# Nanobody recognition of a DUF2190 family protein

The target is a DUF2190 family protein from Mailhella.

Target sequence: MQNKIQGTHLVIYAPSSTPVKGGDLVKLGDSFYGVAVNDLAVNETGIVDTDGVFELPKATGAVTQGAPLYVGSDGKVTATATDKAYCGRAFAAAGGSDATVKVMLNFGVDPSAYNAG

Starting nanobody, numbered sequentially along the chain: QVQLVESGGGSVQAGGSLRLSCAASGSSFSILLMGWYRQAPGKQRELVAAIDFYGVTEYADFVKGRFTISRDNAKNTVYLQMNSLKPEDTAVYYCKADAQSLEDYYKYYKYWGQGTQVTVSS

Co-folded model of the target and the binder:
Amino acid sequence: MQNKIQGTHLVIYAPSSTPVKGGDLVKLGDSFYGVAVNDLAVNETGIVDTDGVFELPKATGAVTQGAPLYVGSDGKVTATATDKAYCGRAFAAAGGSDATVKVMLNFGVDPSAYNAG
Amino acid sequence: QVQLVESGGGSVQAGGSLRLSCAASGSSFSILLMGWYRQAPGKQRELVAAIDFYGVTEYADFVKGRFTISRDNAKNTVYLQMNSLKPEDTAVYYCKADAQSLEDYYKYYKYWGQGTQVTVSS
């Protein structure tokens, strides 16, 4: 395959205003996220991972396995789509008061965008 | 463990050139990203240039057009060709490597060199 540049899901990233801890969810674009693999200072170039299952902070509310997931303004993951960017699908169910949810990052399609008409 | 050895620093006149080298040595790691940072007295360390395993590069705005980063993956060595040097380029230059463990692919490490002095006189 002559047009394949790389077979990795690791992307170069540098935080511009706030330092990032390893494990933090970072926004890379519209409905495109990564998880930092190490701590990064402001303007330190490092690596974020854009593929896999990650345990991330969850907003209040139960989610079912396979639920479409979105990132709220507080940086927490929720099944509530309104005014929030898509980040993937629930790998497993999470209870209403669970602090985290396992996210298949950048997986699938945003059903709210498909039906936005 | 990865160890980084910088070389090629020194003193030059403004308009001159230097070539920095940084060799990474160690086993059980894949070196994913290498780069150069600099720190002048009283200033914070700042990115100069970075290059990943596949040759994707990033340059700080202040070095665009004057410096070129390159990498020899067989030697795990990164180079910084610095041309048209200015007194403002005077700083300690640090090599950085971001590595993935071959023993545990979920483990990532950052390594810094000891630094090499670059002095540009007017």

All structures and binding effects here are computed rather than measured, and the predictions may be mistaken.

## 1. L33H and Y54N

Together, L33H in CDR1 and Y54N in CDR2 are predicted to weaken binding. In the starting design, the first template, Leu33 rests against target Ile12, Thr45, Gly46 and Ile47, and Tyr54 against target Gln6 and Thr8. The variant has no reliable pose, perhaps because polar replacements suit this packing poorly.

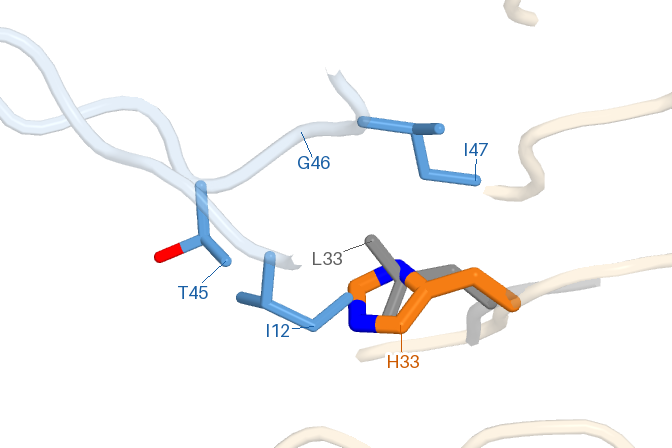
L33H near target Ile12, Thr45, Gly46 and Ile47, with the old side chain gray, the new one orange and target residues blue. These views use one predicted model apiece and draw its polar contacts as dashes; the discussion ignores those that don't recur across predictions.

## 2. L32I, V56G and D98G

Predicted binding weakens sharply with L32I, V56G and D98G. The template's Leu32 packs against target Ile47, while Val56 grazes target Ile12 and Asp98, in CDR3, grazes target Thr45 and Ile47. No convincing complex emerges. The glycines may loosen the binder's loops.

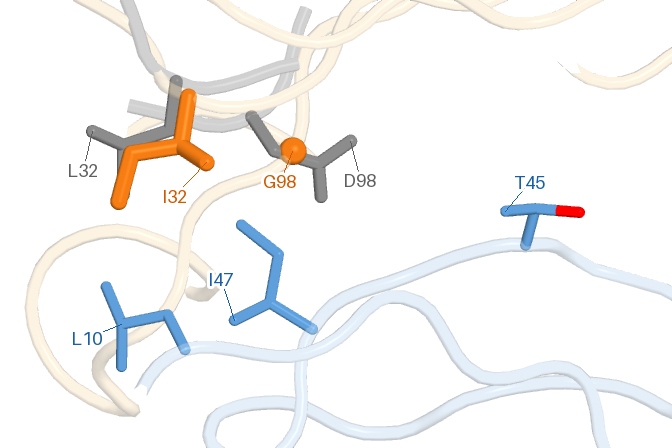
L32I and D98G overlaid on the template pose, near target Leu10, Thr45 and Ile47.

## 3. L33V and Y54F

The pair L33V and Y54F is predicted to weaken binding. Valine shortens the side chain facing target Ile12 and Ile47, and phenylalanine removes a hydroxyl near target Gln6 and Thr8. With the pose uncertain, either loss could be responsible.

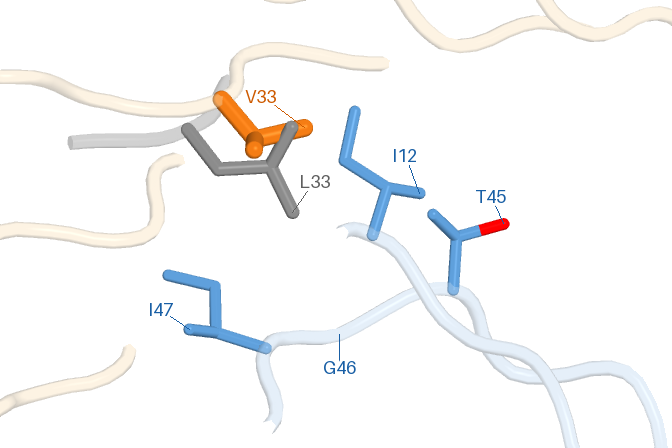
L33V beside target Ile12, Thr45, Gly46 and Ile47.

## 4. Y54M and Y108T

Y54M with Y108T gives weaker predicted binding. Both remove aromatic rings, one from target Gln6 and Thr8, the other from target Val37. Tyr108 also bonds through its backbone to target Asn38. The variant cannot be placed reliably, but lost packing area is a plausible cause.

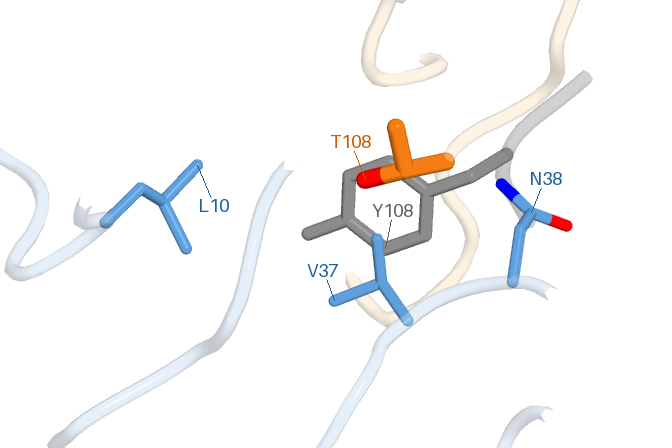
Y108T near target Leu10, Val37 and Asn38.

## 5. L32I and L33I

L32I and L33I are predicted to strengthen binding, and this variant becomes the template. Ile32 keeps target Ile47 and adds Leu10. Ile33 retains target Ile12, Gly46 and Ile47 but leaves Thr45, which gains a hydrogen bond from the binder's framework Tyr37.

The binder's Asp98 and Tyr108 now pack against target Ile47, while Tyr54 loses its packing on target Thr8. Since leucine and isoleucine are isomers, the benefit probably comes from shape.

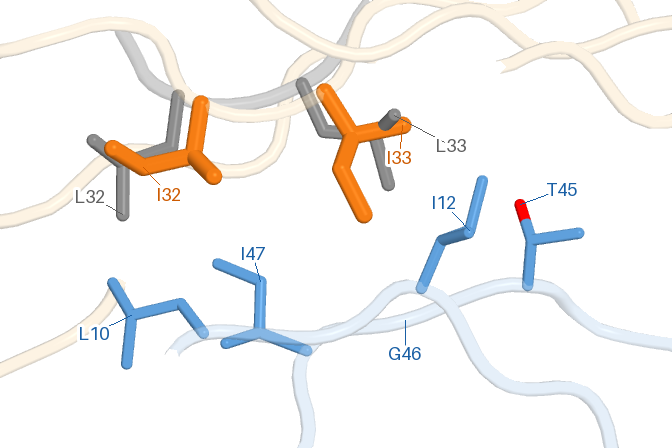
L32I and L33I against target Leu10, Ile12, Thr45, Gly46 and Ile47.

## 6. F53Y, V56Q and E58V

The CDR2 substitutions F53Y, V56Q and E58V strengthen predicted binding and are carried forward. Position 53 makes no lasting contact before or after, and position 56 still only brushes target Ile12. Val58 covers target Ile12 and Thr45 as glutamate did.

Removing a charge beside a hydrophobic side chain may help, though no substitution is isolated. The gain comes despite the binder's Tyr108 losing its backbone bond to target Asn38 and Lys110 its packing there.

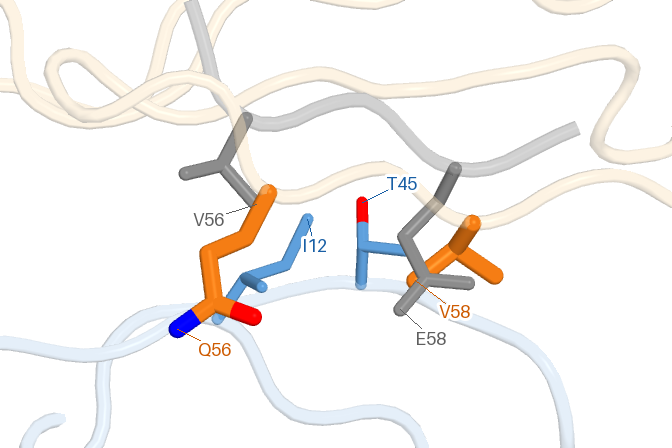
E58V and V56Q near target Ile12 and Thr45.

## 7. I33N, D98E and K110Y

Combining I33N, D98E and K110Y is predicted to weaken binding greatly. The template's Ile33 and Asp98 both meet target Ile47, while Lys110 forms a salt bridge with target Glu44 and a hydrogen bond to the Asp39 backbone. No dependable pose remains. An amide on the hydrophobic patch and the missing positive charge are both plausible costs.

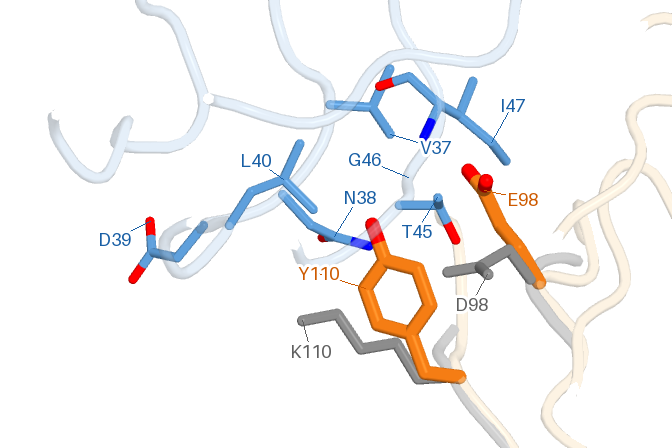
K110Y and D98E overlaid on the template pose, near target Asn38, Asp39, Thr45 and Ile47.

## 8. D98Y and Y109R

A large loss of predicted binding follows D98Y and Y109R. In the template, Asp98 lies against target Ile47 and Tyr109 scarcely reaches target Asn38. A ring at 98 might crowd the interface, but without a trustworthy pose the contacts cannot settle this.

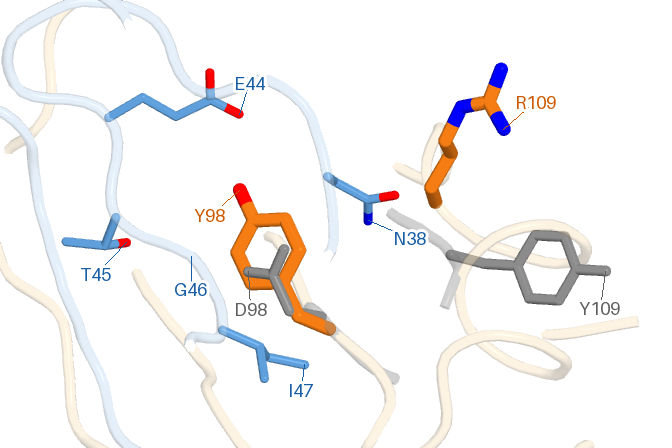
D98Y and Y109R overlaid on the template pose, near target Asn38, Glu44, Thr45 and Ile47.

## 9. Y54V, V58S and K96L

Y54V, V58S and K96L are predicted to weaken binding substantially. The template's Tyr54 packs against target Ile5 and Gln6 and bonds to Thr8. Val58 covers target Ile12 and Thr45, and Lys96 pairs with target Glu44 and bonds to the Thr45 backbone. The variant finds no clear pose, probably because it gives up a ring, nonpolar surface and a charge at once.

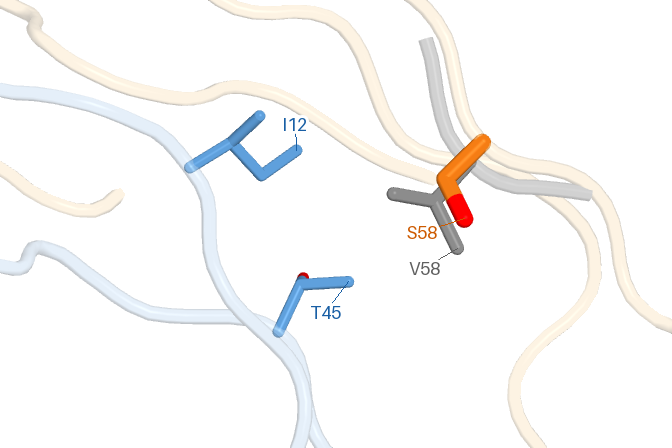
V58S overlaid on the template pose, beside target Ile12 and Thr45.

## 10. I32V and V58L

With I32V and V58L, predicted binding is much weaker. The shorter Val32 keeps target Ile47 but loses Leu10. The longer Leu58 only skims target Ile12, Ala14 and Thr45, and the binder's Asp52 loses its packing on target Ile12. Hydrophobic character alone appears insufficient without the matching size.

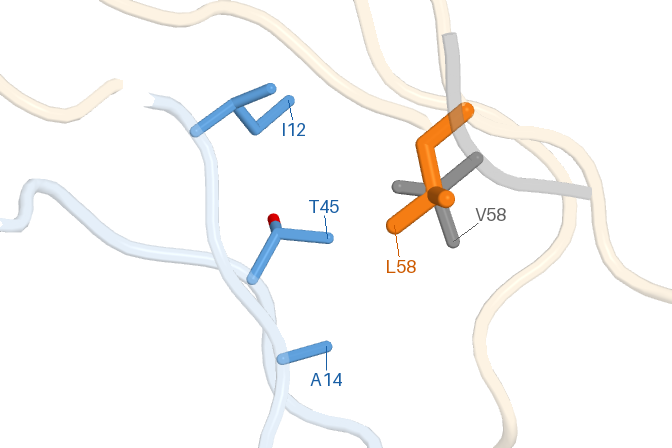
V58L near target Ile12, Ala14 and Thr45.

## 11. I33L and Q56T

I33L with Q56T is predicted to weaken binding. Thr56 packs more closely against target Ile12, and the binder's Tyr108 and Lys110 regain their contacts with target Asn38. However, Leu33 reaches target Thr45, which loses a hydrogen bond from the binder's Tyr37 and packing from its Ala50 and Val58. These losses seem to outweigh the gains.

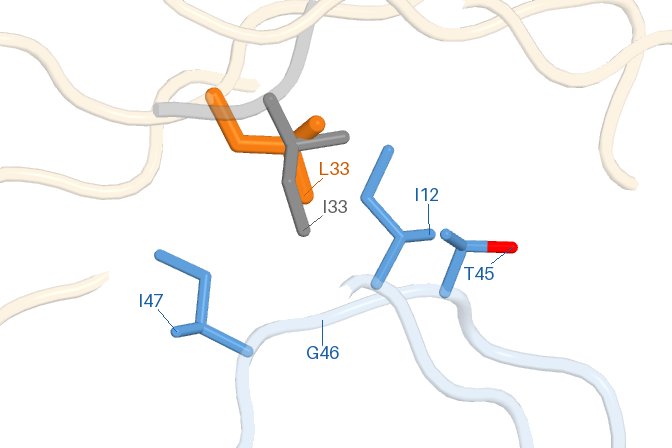
I33L beside target Ile12, Thr45, Gly46 and Ile47.

## 12. D52Y and D98G

Binding is predicted to weaken markedly with D52Y and D98G. The template's Asp52 sits against target Ile12 and its Asp98 against target Ile47. The new pose is unresolved. Tyrosine may be too bulky at 52, or glycine, also present in variant 2, may leave CDR3 too flexible.

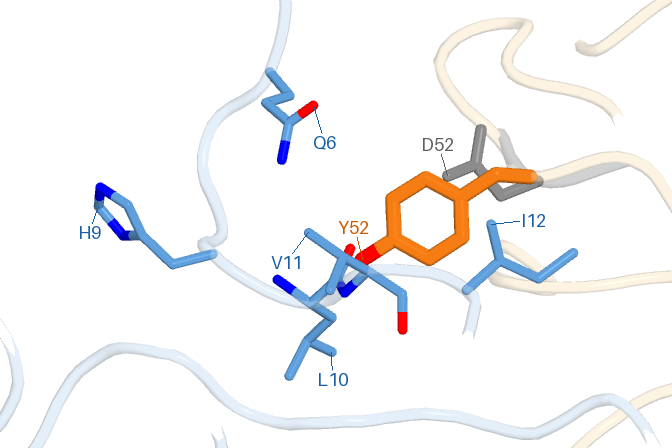
D52Y overlaid on the template pose, near target Gln6, His9, Leu10, Val11 and Ile12.

## 13. I33M, A50S and Y108F

The set I33M, A50S and Y108F weakens predicted binding. Ser50 preserves packing on target Thr45. Phe108 keeps target Val37, exchanges Ile47 for Leu10 and restores the backbone bond to Asn38. Met33, like leucine, extends to target Thr45, which again loses a Tyr37 hydrogen bond and Val58 packing from the binder.

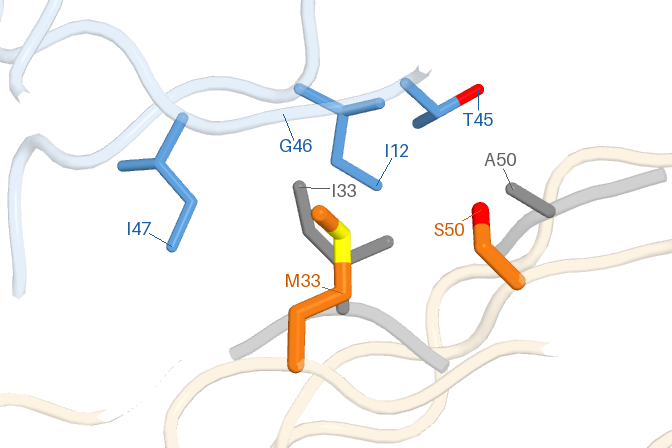
I33M and A50S near target Ile12, Thr45, Gly46 and Ile47.

## 14. I32L and I33L

Restoring the original leucines through I32L and I33L is predicted to weaken binding. Leu32 loses target Leu10, and Leu33 returns to target Thr45. The binder's Tyr37, Ala50 and Val58 each lose a contact with that threonine, and recovering Tyr108's backbone bond to target Asn38 apparently does not compensate.

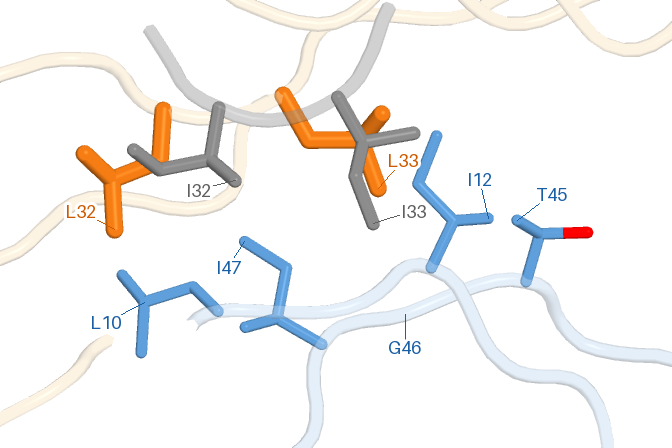
I32L and I33L against target Leu10, Ile12, Thr45, Gly46 and Ile47.

## 15. I33L

On its own, I33L weakens predicted binding, which isolates a preference for isoleucine here. Leu33 touches target Thr45, while the binder's Tyr37 loses a hydrogen bond and Ala50 its packing there. Even the unchanged Ile32 loses target Leu10.

Added contacts with target Gln6 and Asn38 do not make up the difference. Leucine's branch, farther from the backbone, probably disturbs how its neighbours fit.

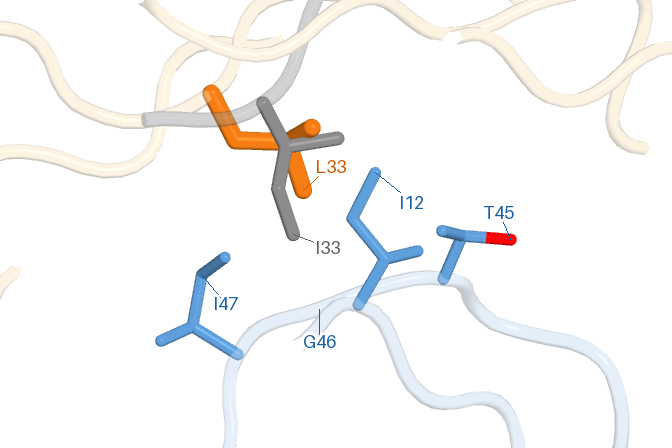
I33L near target Ile12, Thr45, Gly46 and Ile47.

## 16. D52I

The single substitution D52I is predicted to strengthen binding greatly and is kept. Where aspartate packed against target Ile12, isoleucine covers both Val11 and Ile12. The binder's Tyr53 gains hydrogen bonds to target Gln6 and Thr8, and its Tyr37 packs against target Glu44.

A carboxylate is costly to strip of water beside a hydrophobic strand. Replacing it with a compact nonpolar group probably removes that cost and lets CDR2 settle.

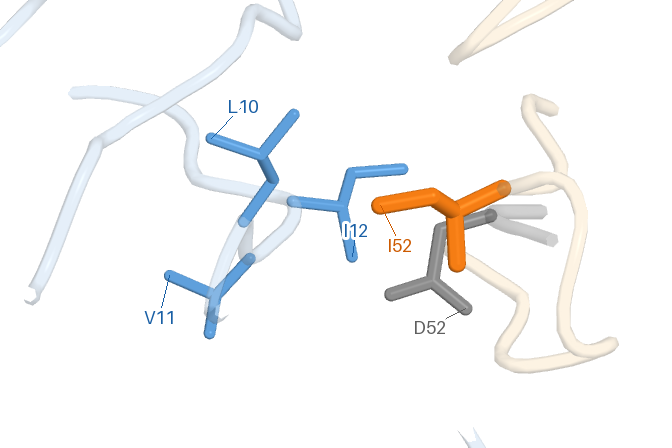
D52I beside target Leu10, Val11 and Ile12.

## What the predictions favor

Variant 16 is the best design overall, with far stronger predicted binding than the start and a confidently modelled interface. It carries L32I, L33I, D52I, F53Y, V56Q and E58V.

Final sequence: QVQLVESGGGSVQAGGSLRLSCAASGSSFSIIIMGWYRQAPGKQRELVAAIIYYGQTVYADFVKGRFTISRDNAKNTVYLQMNSLKPEDTAVYYCKADAQSLEDYYKYYKYWGQGTQVTVSS

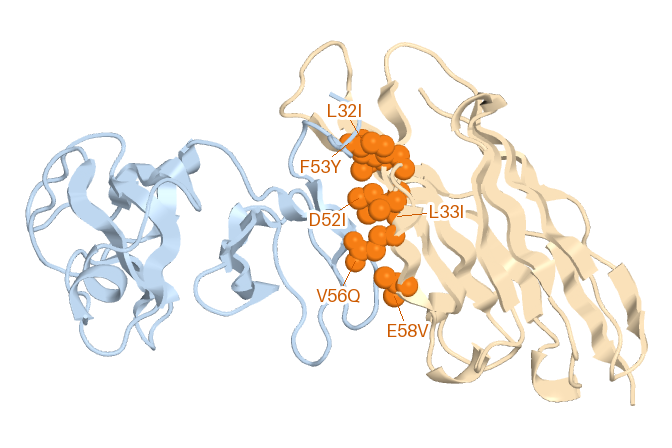
The final complex, with the target pale blue, the binder pale orange and side chains that differ from the start as orange spheres.

The predictions favor closely fitted aliphatic side chains over the target's Leu10, Val11, Ile12 and Ile47. Isoleucine at binder positions 33 and 52 has direct support from single substitutions. The case for Ile32 and Val58 rests on combined changes.

Around this core, the favored binder offers polar and aromatic partners. Its Tyr53 and Tyr54 meet the target loop from Ile5 to Thr8, Tyr37 bonds to target Thr45, and Tyr108 covers target Val37 and Ile47. Its Lys96 and Lys110 both pair with target Glu44.

The clearest things to avoid are aspartate at binder position 52 and leucine at 33. Variants that remove either lysine, replace Tyr54 or Asp98, or introduce loop glycines also fare worse in the predictions, although each of those changes comes with others.